Researcher: The site on this TRASH domain-containing protein combines an exposed strand edge with a helix where greasy and charged side chains sit together. A binder has to satisfy backbone hydrogen bonds, cover nonpolar surface and accommodate the charges. Our candidate is an 81-residue minibinder.

Target: MQDPVCKMEVENTTPYRINYRGITYYFCSKGCLDEFKKNLTKYVSPADLNKKIDVKIVYCRPCKYMDRALNLARDILSYFEEVNVELVQGDRGILDIYVNDELVFSRYIEKRFPESEEILKSIGQKLQLARQS

Starting binder: GEIEELKELARRFLASGGPFDVGGAMPIVRFILKDDEMSRRMKEESPEIYSYIDPSPDTIILSRETLKEIVKTFLKIVEEQ

The predicted pose of the binder on its target:
């Protein structure tokens, strides 16, 4: 395995690693891991960025929407193999869901909570398109 | 009790080898996030692995691979008891 920051060869048993968008990156040191986290676009190839489906759920933590976000994440991860789910805390009643940076659901707009099935369908459609590209 | 049930879920999840079996992992993630002492112990045992699920100020990053690392770390901590 090659450390994407310093280009040094490393074993996949290194404790310094991160999974980003379904790809595991391995590092020789904590310093390289931290630099990668800080400057992702510098070290992640455009081809790797385009191969994965990322889901981002922005959820109101004071509203206690974290359990809803975790349940949705569970359903997404159970159904899709090559999807990463990022949960980002927010406030003021937000529950926004992005698939590959595209907003696909907003509690503010829809005036309701999302059903897992509609979100799974949106992800499936984007995953189908990514495979064809 | 609850810890013994979570230990059994952790063992089953790690042994499954299936890419879609997050059912065993999510109760563990939920417990870590809700139990302040377990959160602290996870952070002390592996700051890097804990960073995948540290909601403040960071985001929670869930994937099959991060879940495996989280569950392995959890099981190591609770088996020391």
């Amino acid at each position: 395995m090659q450390d994407p920051v310093c280009k040094m060869e490393v074993e996949n048993t290194t404790p310094y690693r991160i999974n980003y968008r379904g790809i595991t990156y391995y590092f020789c040191s904590k310093g390289c891991l931290d630099e990668f986290k800080k400057n992702l676009t510098k070290y992640v190839s455009p081809a790797d960025l385009n191969k994965k489906i990322d889901v981002k759920i922005v959820y109101c933590r004071p509203c206690k929407y974290m359990d809803r976000a975790l349940n949705l994440a569970r359903d997404i991860l159970s159904y899709f193999e090559e999807v990463n789910v990022e949960l980002v805390q927010g406030d003021r009643g937000i529950l926004d869901i992005y698939v590959n940076d595209e907003l696909v659901f907003s509690r503010y707009i829809e005036k309701r909570f999302p059903e897992s099935e509609e979100i799974l369908k949106s992800i499936g459609q984007k995953l189908q398109l990514a495979r064809q590209s | 009790g609850e810890i013994e049930e979570l230990k059994e879920l952790a063992r089953r999840f790690l042994a499954s080898g299936g890419p879609f079996d997050v059912g065993g992992a999510m109760p563990i993630v939920r417990f870590i996030l809700k139990d302040d002492e377990m959160s602290r112990r996870m952070k002390e045992e592996s700051p890097e692995i804990y960073s995948y699920i540290d909601p403040s100020p960071d985001t929670i990053i869930l994937s099959r691979e991060t879940l495996k690392e989280i569950v392995k770390t959890f099981l190591k901590i609770v088996e020391e008891q």

How do they meet?

Modeller: Every structure and binding effect discussed here is a computer prediction, not a laboratory measurement. Binder I60 and L62 pair backbones with target L87 and V85. Binder F20, V22 and M26 rest along the target helix, while binder R30 and K34 form salt bridges with target D67. Each variant is compared with the parent sequence, the best binder so far.

Researcher: Does L67→E improve or worsen binding?

Modeller: It is predicted to worsen it. In the binder's fourth helix, leucine and glutamate alike only graze target L77. The binder shifts, bringing its E65 near target E82, so repulsion between those acids may contribute.

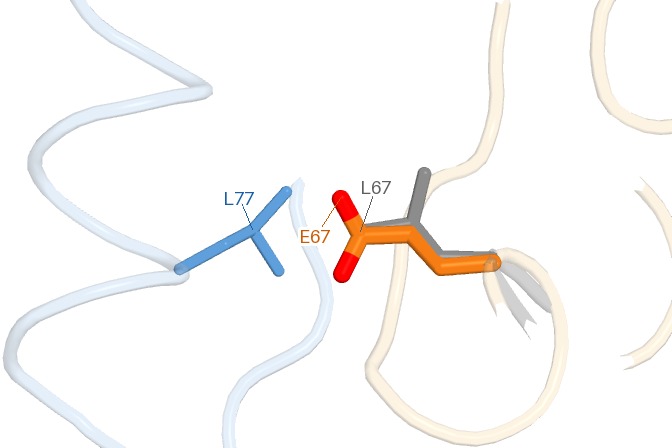
L67→E beside target L77, with the old binder laid onto the new pose, the old side chain gray, the new one orange and target residues blue. These views use one predicted model apiece and draw its polar contacts as dashes; the text follows the consensus of the predictions, so the two can differ.

Researcher: Is R64→L good or bad news for binding?

Modeller: Good news, as modelled, and this becomes the parent sequence. The arginine, also in the fourth helix, has no stable target contact, and leucine just brushes target E82. The binder repositions, setting its P19 against target L40 and E82 and its F20 against target I18. The benefit may come from that rearrangement more than from leucine's own contact.

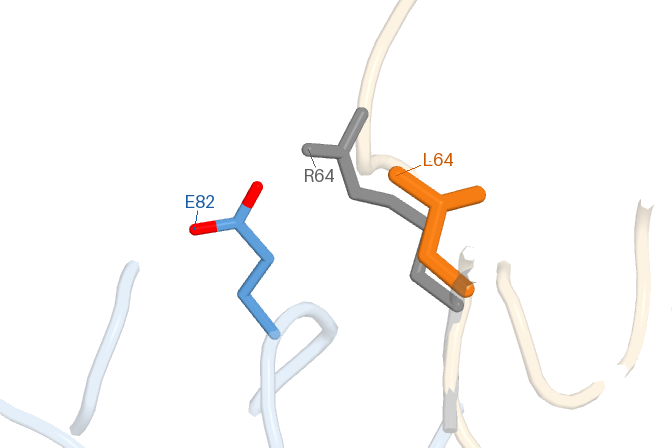
R64→L near target E82, with the old binder laid onto the new pose.

Researcher: How would you tag E45→K: better, worse or tie?

Modeller: Worse, by prediction. Neither side chain at this position in the binder's third helix keeps in touch with the target, so the contacts don't explain the loss.

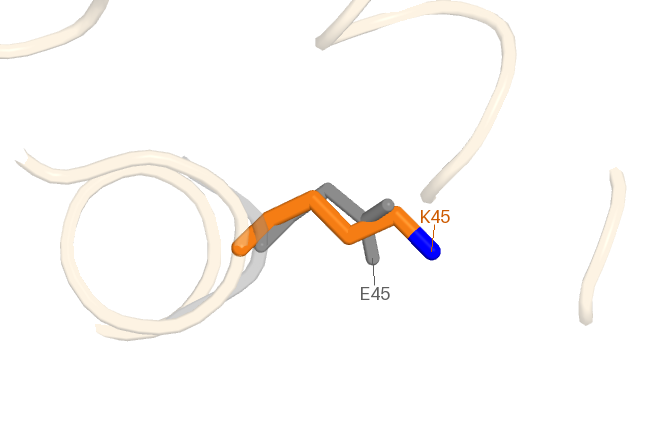
E45→K, with no target residue close enough to draw.

Researcher: Is P55→E likely to help or harm binding?

Modeller: It is predicted to help, and it joins R64→L in the parent sequence. The loop proline lies against target R61 and M66, whereas glutamate forms a salt bridge with target K37. The pose changes: binder P19 and F20 give up their recent contacts, binder V29 meets target L70, and binder L33 reaches target M66 and R61. Both the charge pairing and the added nonpolar cover could contribute.

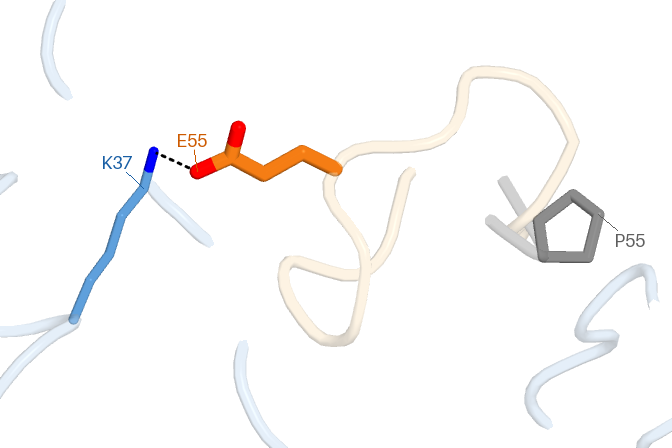
P55→E with target K37, the old binder laid onto the new pose.

Researcher: How does V22→F/S51→D change affinity?

Modeller: It lowers predicted affinity sharply. In the binder's second helix, valine touches target L77, and the bulkier phenylalanine also reaches target S78. The loop serine skims target N19 and E86, while aspartate puts a negative charge beside that glutamate. Repulsion is a plausible cause, but neither mutation is tested alone.

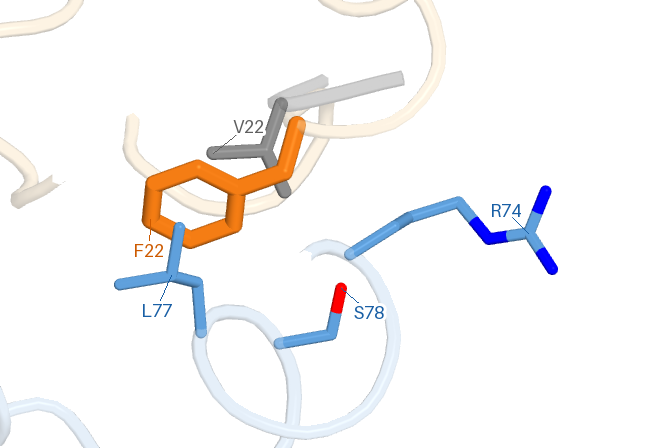
V22→F among target R74, L77 and S78.

Researcher: Would R30→F/E55→Q loosen or tighten the binder's hold?

Modeller: The modelled hold loosens greatly. Two salt bridges disappear, binder R30 with target D67 and binder E55 with target K37. In a shifted pose, phenylalanine lies against target L70 and N71, and glutamine touches target R61 and M66, with backbone hydrogen bonds to target R61 and Q89. These apparently fail to replace the charge pairs, though the cost can't be divided between the mutations.

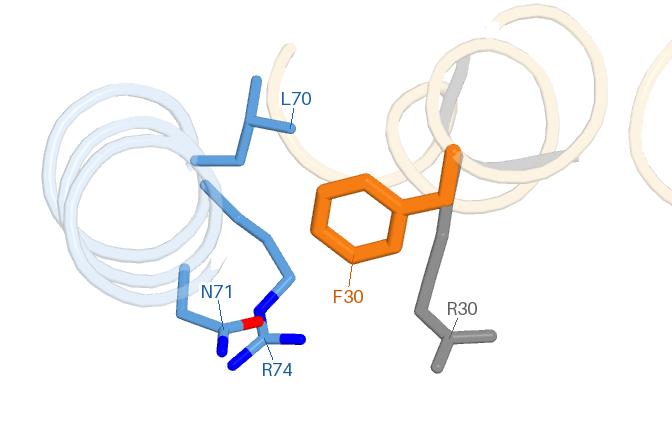
R30→F with target L70, N71 and R74, the old binder laid onto the new pose.

Researcher: Can you tell me whether L33→N/I61→L improves or worsens binding?

Modeller: It worsens predicted binding considerably. In the second helix, asparagine still touches target M66, but the backbone hydrogen bond to target R61 goes, and a polar amide probably suits methionine less well than leucine does. On the binder strand, position 61 trades target N19 for N84. Either change could be responsible.

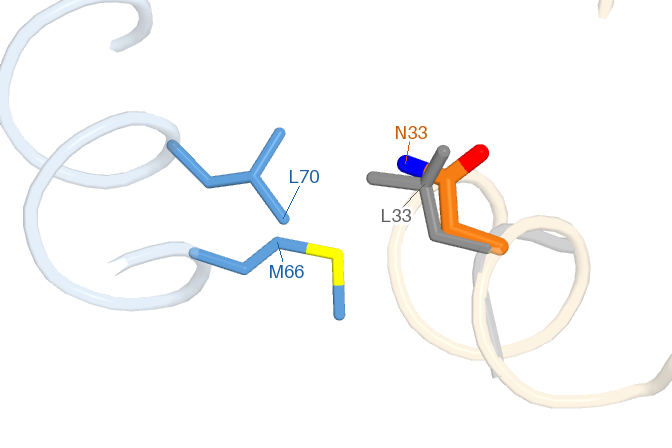
L33→N beside target M66 and L70.

Researcher: What is the news for binding with K34→I/P57→S?

Modeller: The prediction is good news, and both mutations enter the parent sequence. Isoleucine keeps lysine's contact with target M66 without its backbone hydrogen bond to target R61. Loop position 57 has no lasting contact either way. Binder I61 gains target E86, while binder D36 loses a salt bridge to target R61. A nonpolar side chain may be a better neighbour for the methionine, but this pair alone can't establish that.

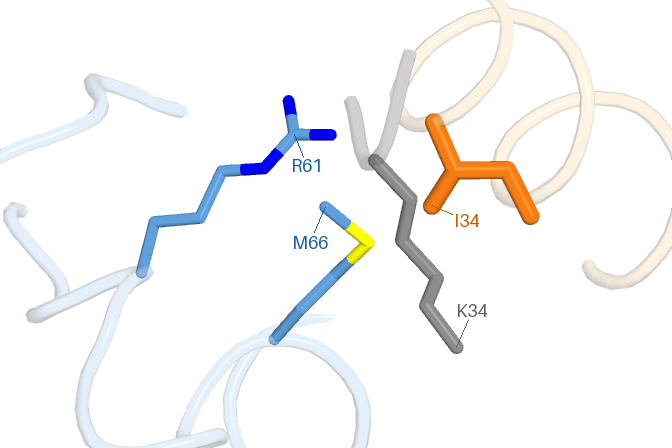
K34→I beside target R61 and M66.

Researcher: Better, worse or tie for P19→R?

Modeller: A predicted tie, so the parent sequence stays. The loop proline has no regular partner, whereas arginine forms a salt bridge with target E81. Such a pair may gain little if both charges are already comfortable in water.

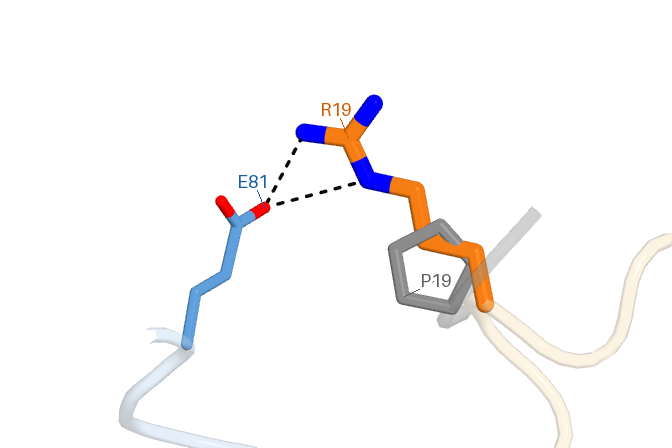
P19→R with target E81.

Researcher: Is I34→K/S51→A likely to be harmful or beneficial?

Modeller: Very harmful to computed binding. Lysine still touches target M66 and restores the backbone hydrogen bond to target R61. Binder S51 hydrogen-bonds to target E86 in the current parent sequence, and alanine, lacking the hydroxyl, only skims it. The recovered bond evidently doesn't offset the other changes.

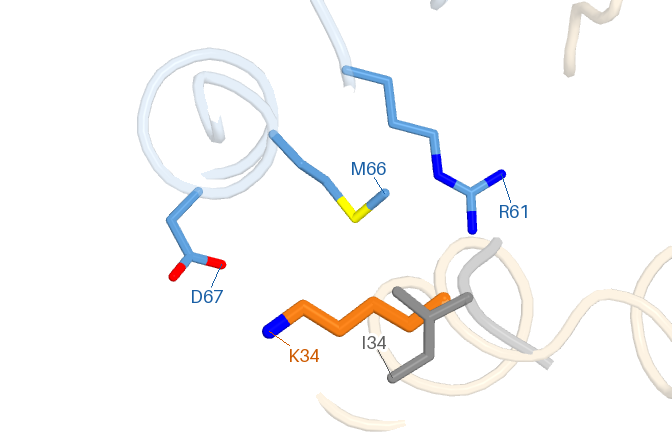
I34→K with target R61, M66 and D67.

Researcher: What does R30→E do to affinity?

Modeller: It is expected to lower it. This second-helix position keeps its contact with target L70, but the salt bridge to target D67 becomes a meeting of two negative charges, a likely source of the loss. The hydrogen bond from binder S51 to target E86 also goes.

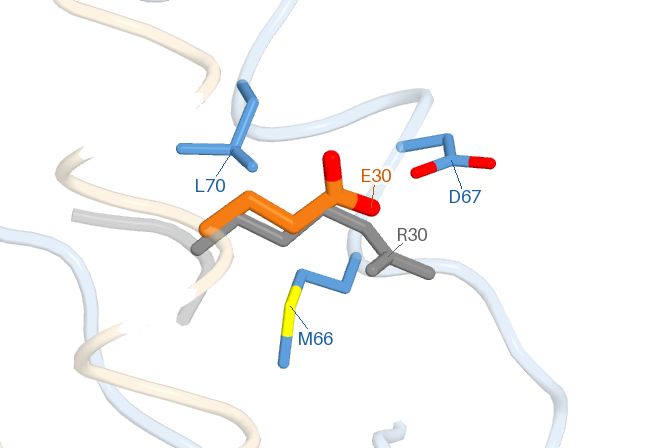
R30→E facing target M66, D67 and L70.

Researcher: Would P19→R/D58→G alter the hold on the target?

Modeller: The predicted hold stays about the same, and neither mutation is kept. Arginine again pairs with target E81. The loop aspartate lightly touches target L87, V88 and Q89, while glycine makes a backbone-to-backbone hydrogen bond with that glutamine. Losses elsewhere may cancel these gains, since binder S51 no longer bonds to target E86 and binder L64 leaves target E81.

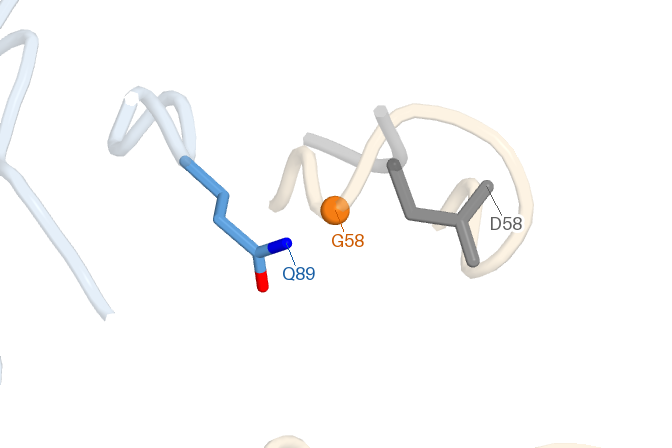
D58→G next to target Q89.

Researcher: Does S51→A by itself improve or worsen binding?

Modeller: It worsens it in the prediction. Alanine rests against target I18 and cannot make serine's hydrogen bond to target E86, which suggests the hydroxyl is useful. The loss is smaller than with I34→K/S51→A, implying that isoleucine at binder position 34 also matters, at least alongside this alanine.

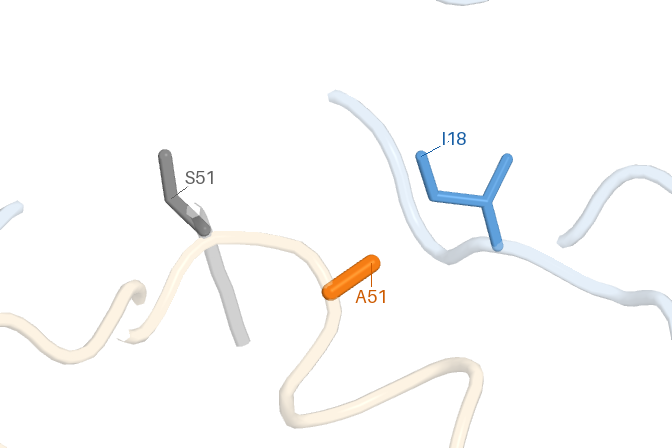
S51→A near target I18, with the old binder laid onto the new pose.

Researcher: Is R30→N good or bad news?

Modeller: Very bad news for modelled binding. Arginine both pairs with target D67 and lies against target L70, whereas the short, neutral asparagine hardly reaches the leucine. The binder moves, and its V29 and L33 lose their contacts with target L70, M66 and R61. Glutamate keeps the leucine contact and costs less, so reach may matter here as well as charge.

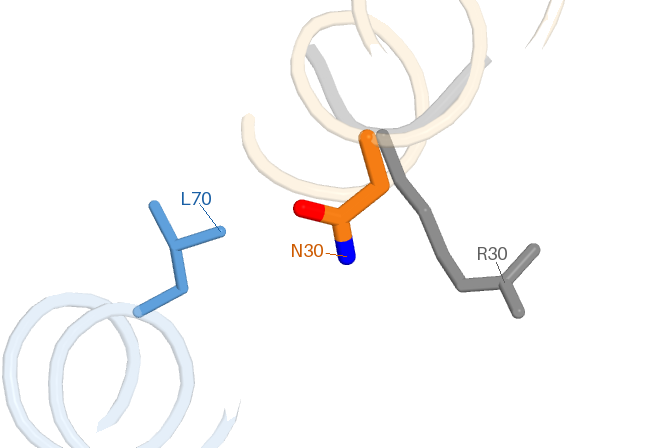
R30→N near target L70, with the old binder laid onto the new pose.

Researcher: Tag I53→Y as better, worse or tie.

Modeller: Far worse, as computed. The loop isoleucine has no consistent target contact, and with tyrosine the binder can't be placed reliably. The larger ring might disturb the loop, but there are no trustworthy contacts to show it.

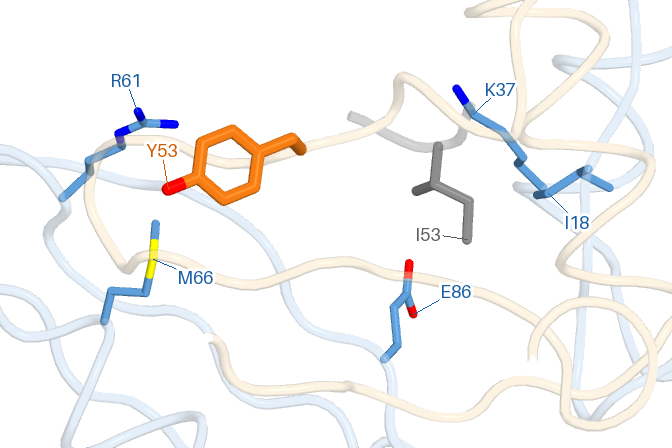
I53→Y laid onto the earlier design's pose, with target I18, K37, R61, M66 and E86.

Researcher: Is T59→W/L62→W likely to benefit or harm binding?

Modeller: It is predicted to do severe harm. Both positions are on the binder strand, where T59 lies against target E86 and V88, and L62 pairs backbones with target V85 while touching target L87. With two tryptophans, no dependable arrangement emerges. Their bulk may obstruct strand pairing, though one alone might be enough.

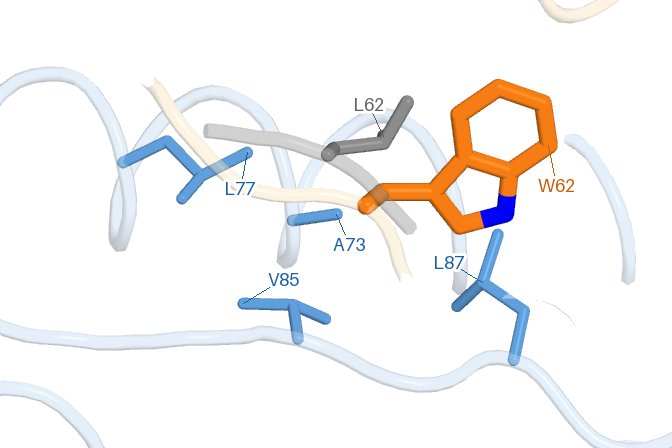
L62→W with target A73, L77, V85 and L87.

Researcher: How does I34→W change affinity?

Modeller: Predicted affinity falls. Isoleucine sits against target M66, but tryptophan finds no settled contact, and binder I61 loses target E86. Being hydrophobic seems insufficient here if the side chain doesn't also fit.

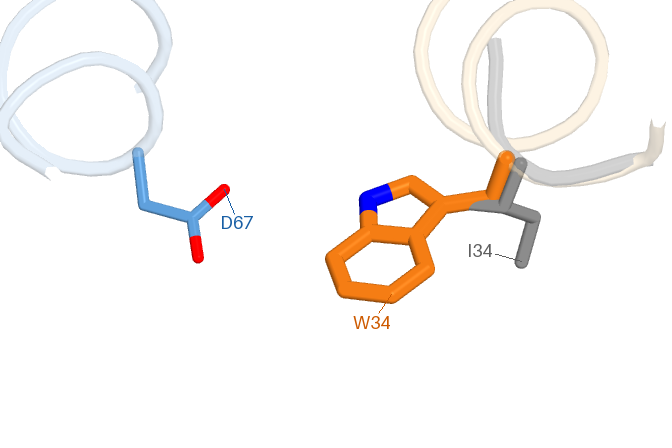
I34→W near target D67, with the old binder laid onto the new pose.

Researcher: Would E4→D affect the binder's hold?

Modeller: Unlikely; the computed hold is about the same, and the parent sequence stays. This first-helix position keeps its charge and engages the target in neither form. Binder I61 loses target E86 here too, so that contact alone seems to count for little.

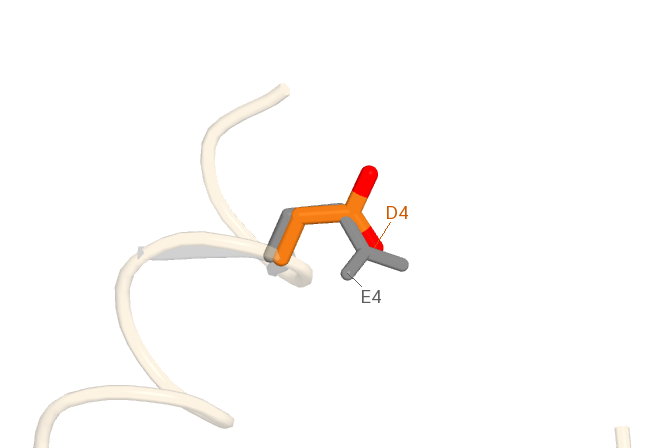
E4→D, with the old binder laid onto the new pose and no target residue near enough to draw.

Researcher: Does L64→H improve or worsen binding?

Modeller: Neither; it looks neutral in the prediction and isn't carried forward. Leucine touches target E81. Histidine keeps that contact, adds target L77, and hydrogen-bonds to the backbone of target L77 and F80. Those bonds may only repay the cost of taking polar groups out of water.

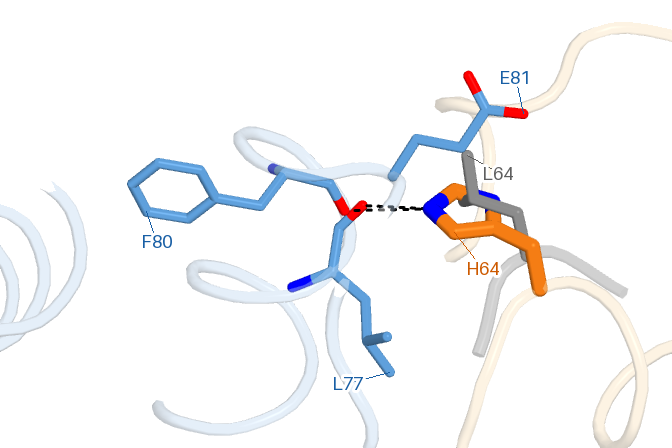
L64→H with target L77, F80 and E81.

Researcher: Which design is best overall?

Modeller: The one carrying K34→I/P55→E/P57→S/R64→L. It is predicted to bind far better than the starting binder, with a confidently modelled interface.

Final binder: GEIEELKELARRFLASGGPFDVGGAMPIVRFILIDDEMSRRMKEESPEIYSYIDESSDTIILSLETLKEIVKTFLKIVEEQ

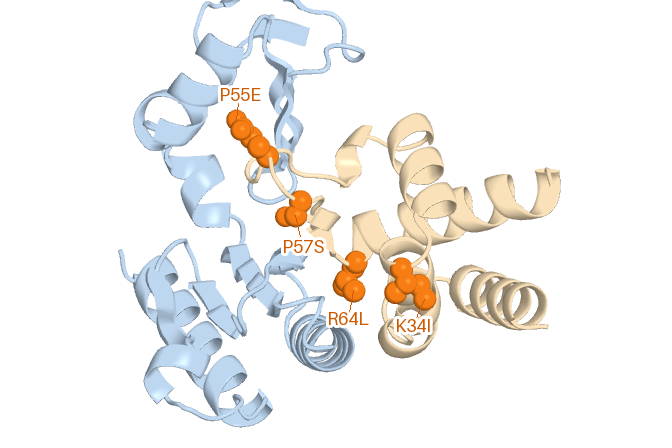
The whole final complex, with the target pale blue, the binder pale orange and side chains that differ from the start as orange spheres.

Researcher: What does this target want from a binder?

Modeller: The predictions favor a paired strand beside a largely nonpolar helix face. Binder I60 and L62 bond to the backbone of target L87 and V85, with binder T59 and I61 adding side-chain contacts. On the helix, binder V22, M26 and V29 cover target L77, R74 and L70, and medium-sized aliphatic residues at binder positions 33 and 34 meet target M66.

Among polar residues, they favor arginine at binder position 30, which reaches both target D67 and L70, and serine at binder position 51 for target E86. Glutamate at binder position 55 and leucine at 64 each improve predicted binding, possibly by changing the pose. That glutamate's salt bridge to target K37 is not among the final contacts, and histidine serves about as well at 64.

The predictions argue against an acidic or short side chain at binder position 30, alanine at 51, and large aromatics at 34 or 53. Tryptophans on the strand and an acid facing target E86 also look unfavorable, though both come from paired mutations. Charge changes at binder positions 45 and 67 are costly despite little target contact, and an extra salt bridge or hydrogen bond does not by itself promise tighter predicted binding.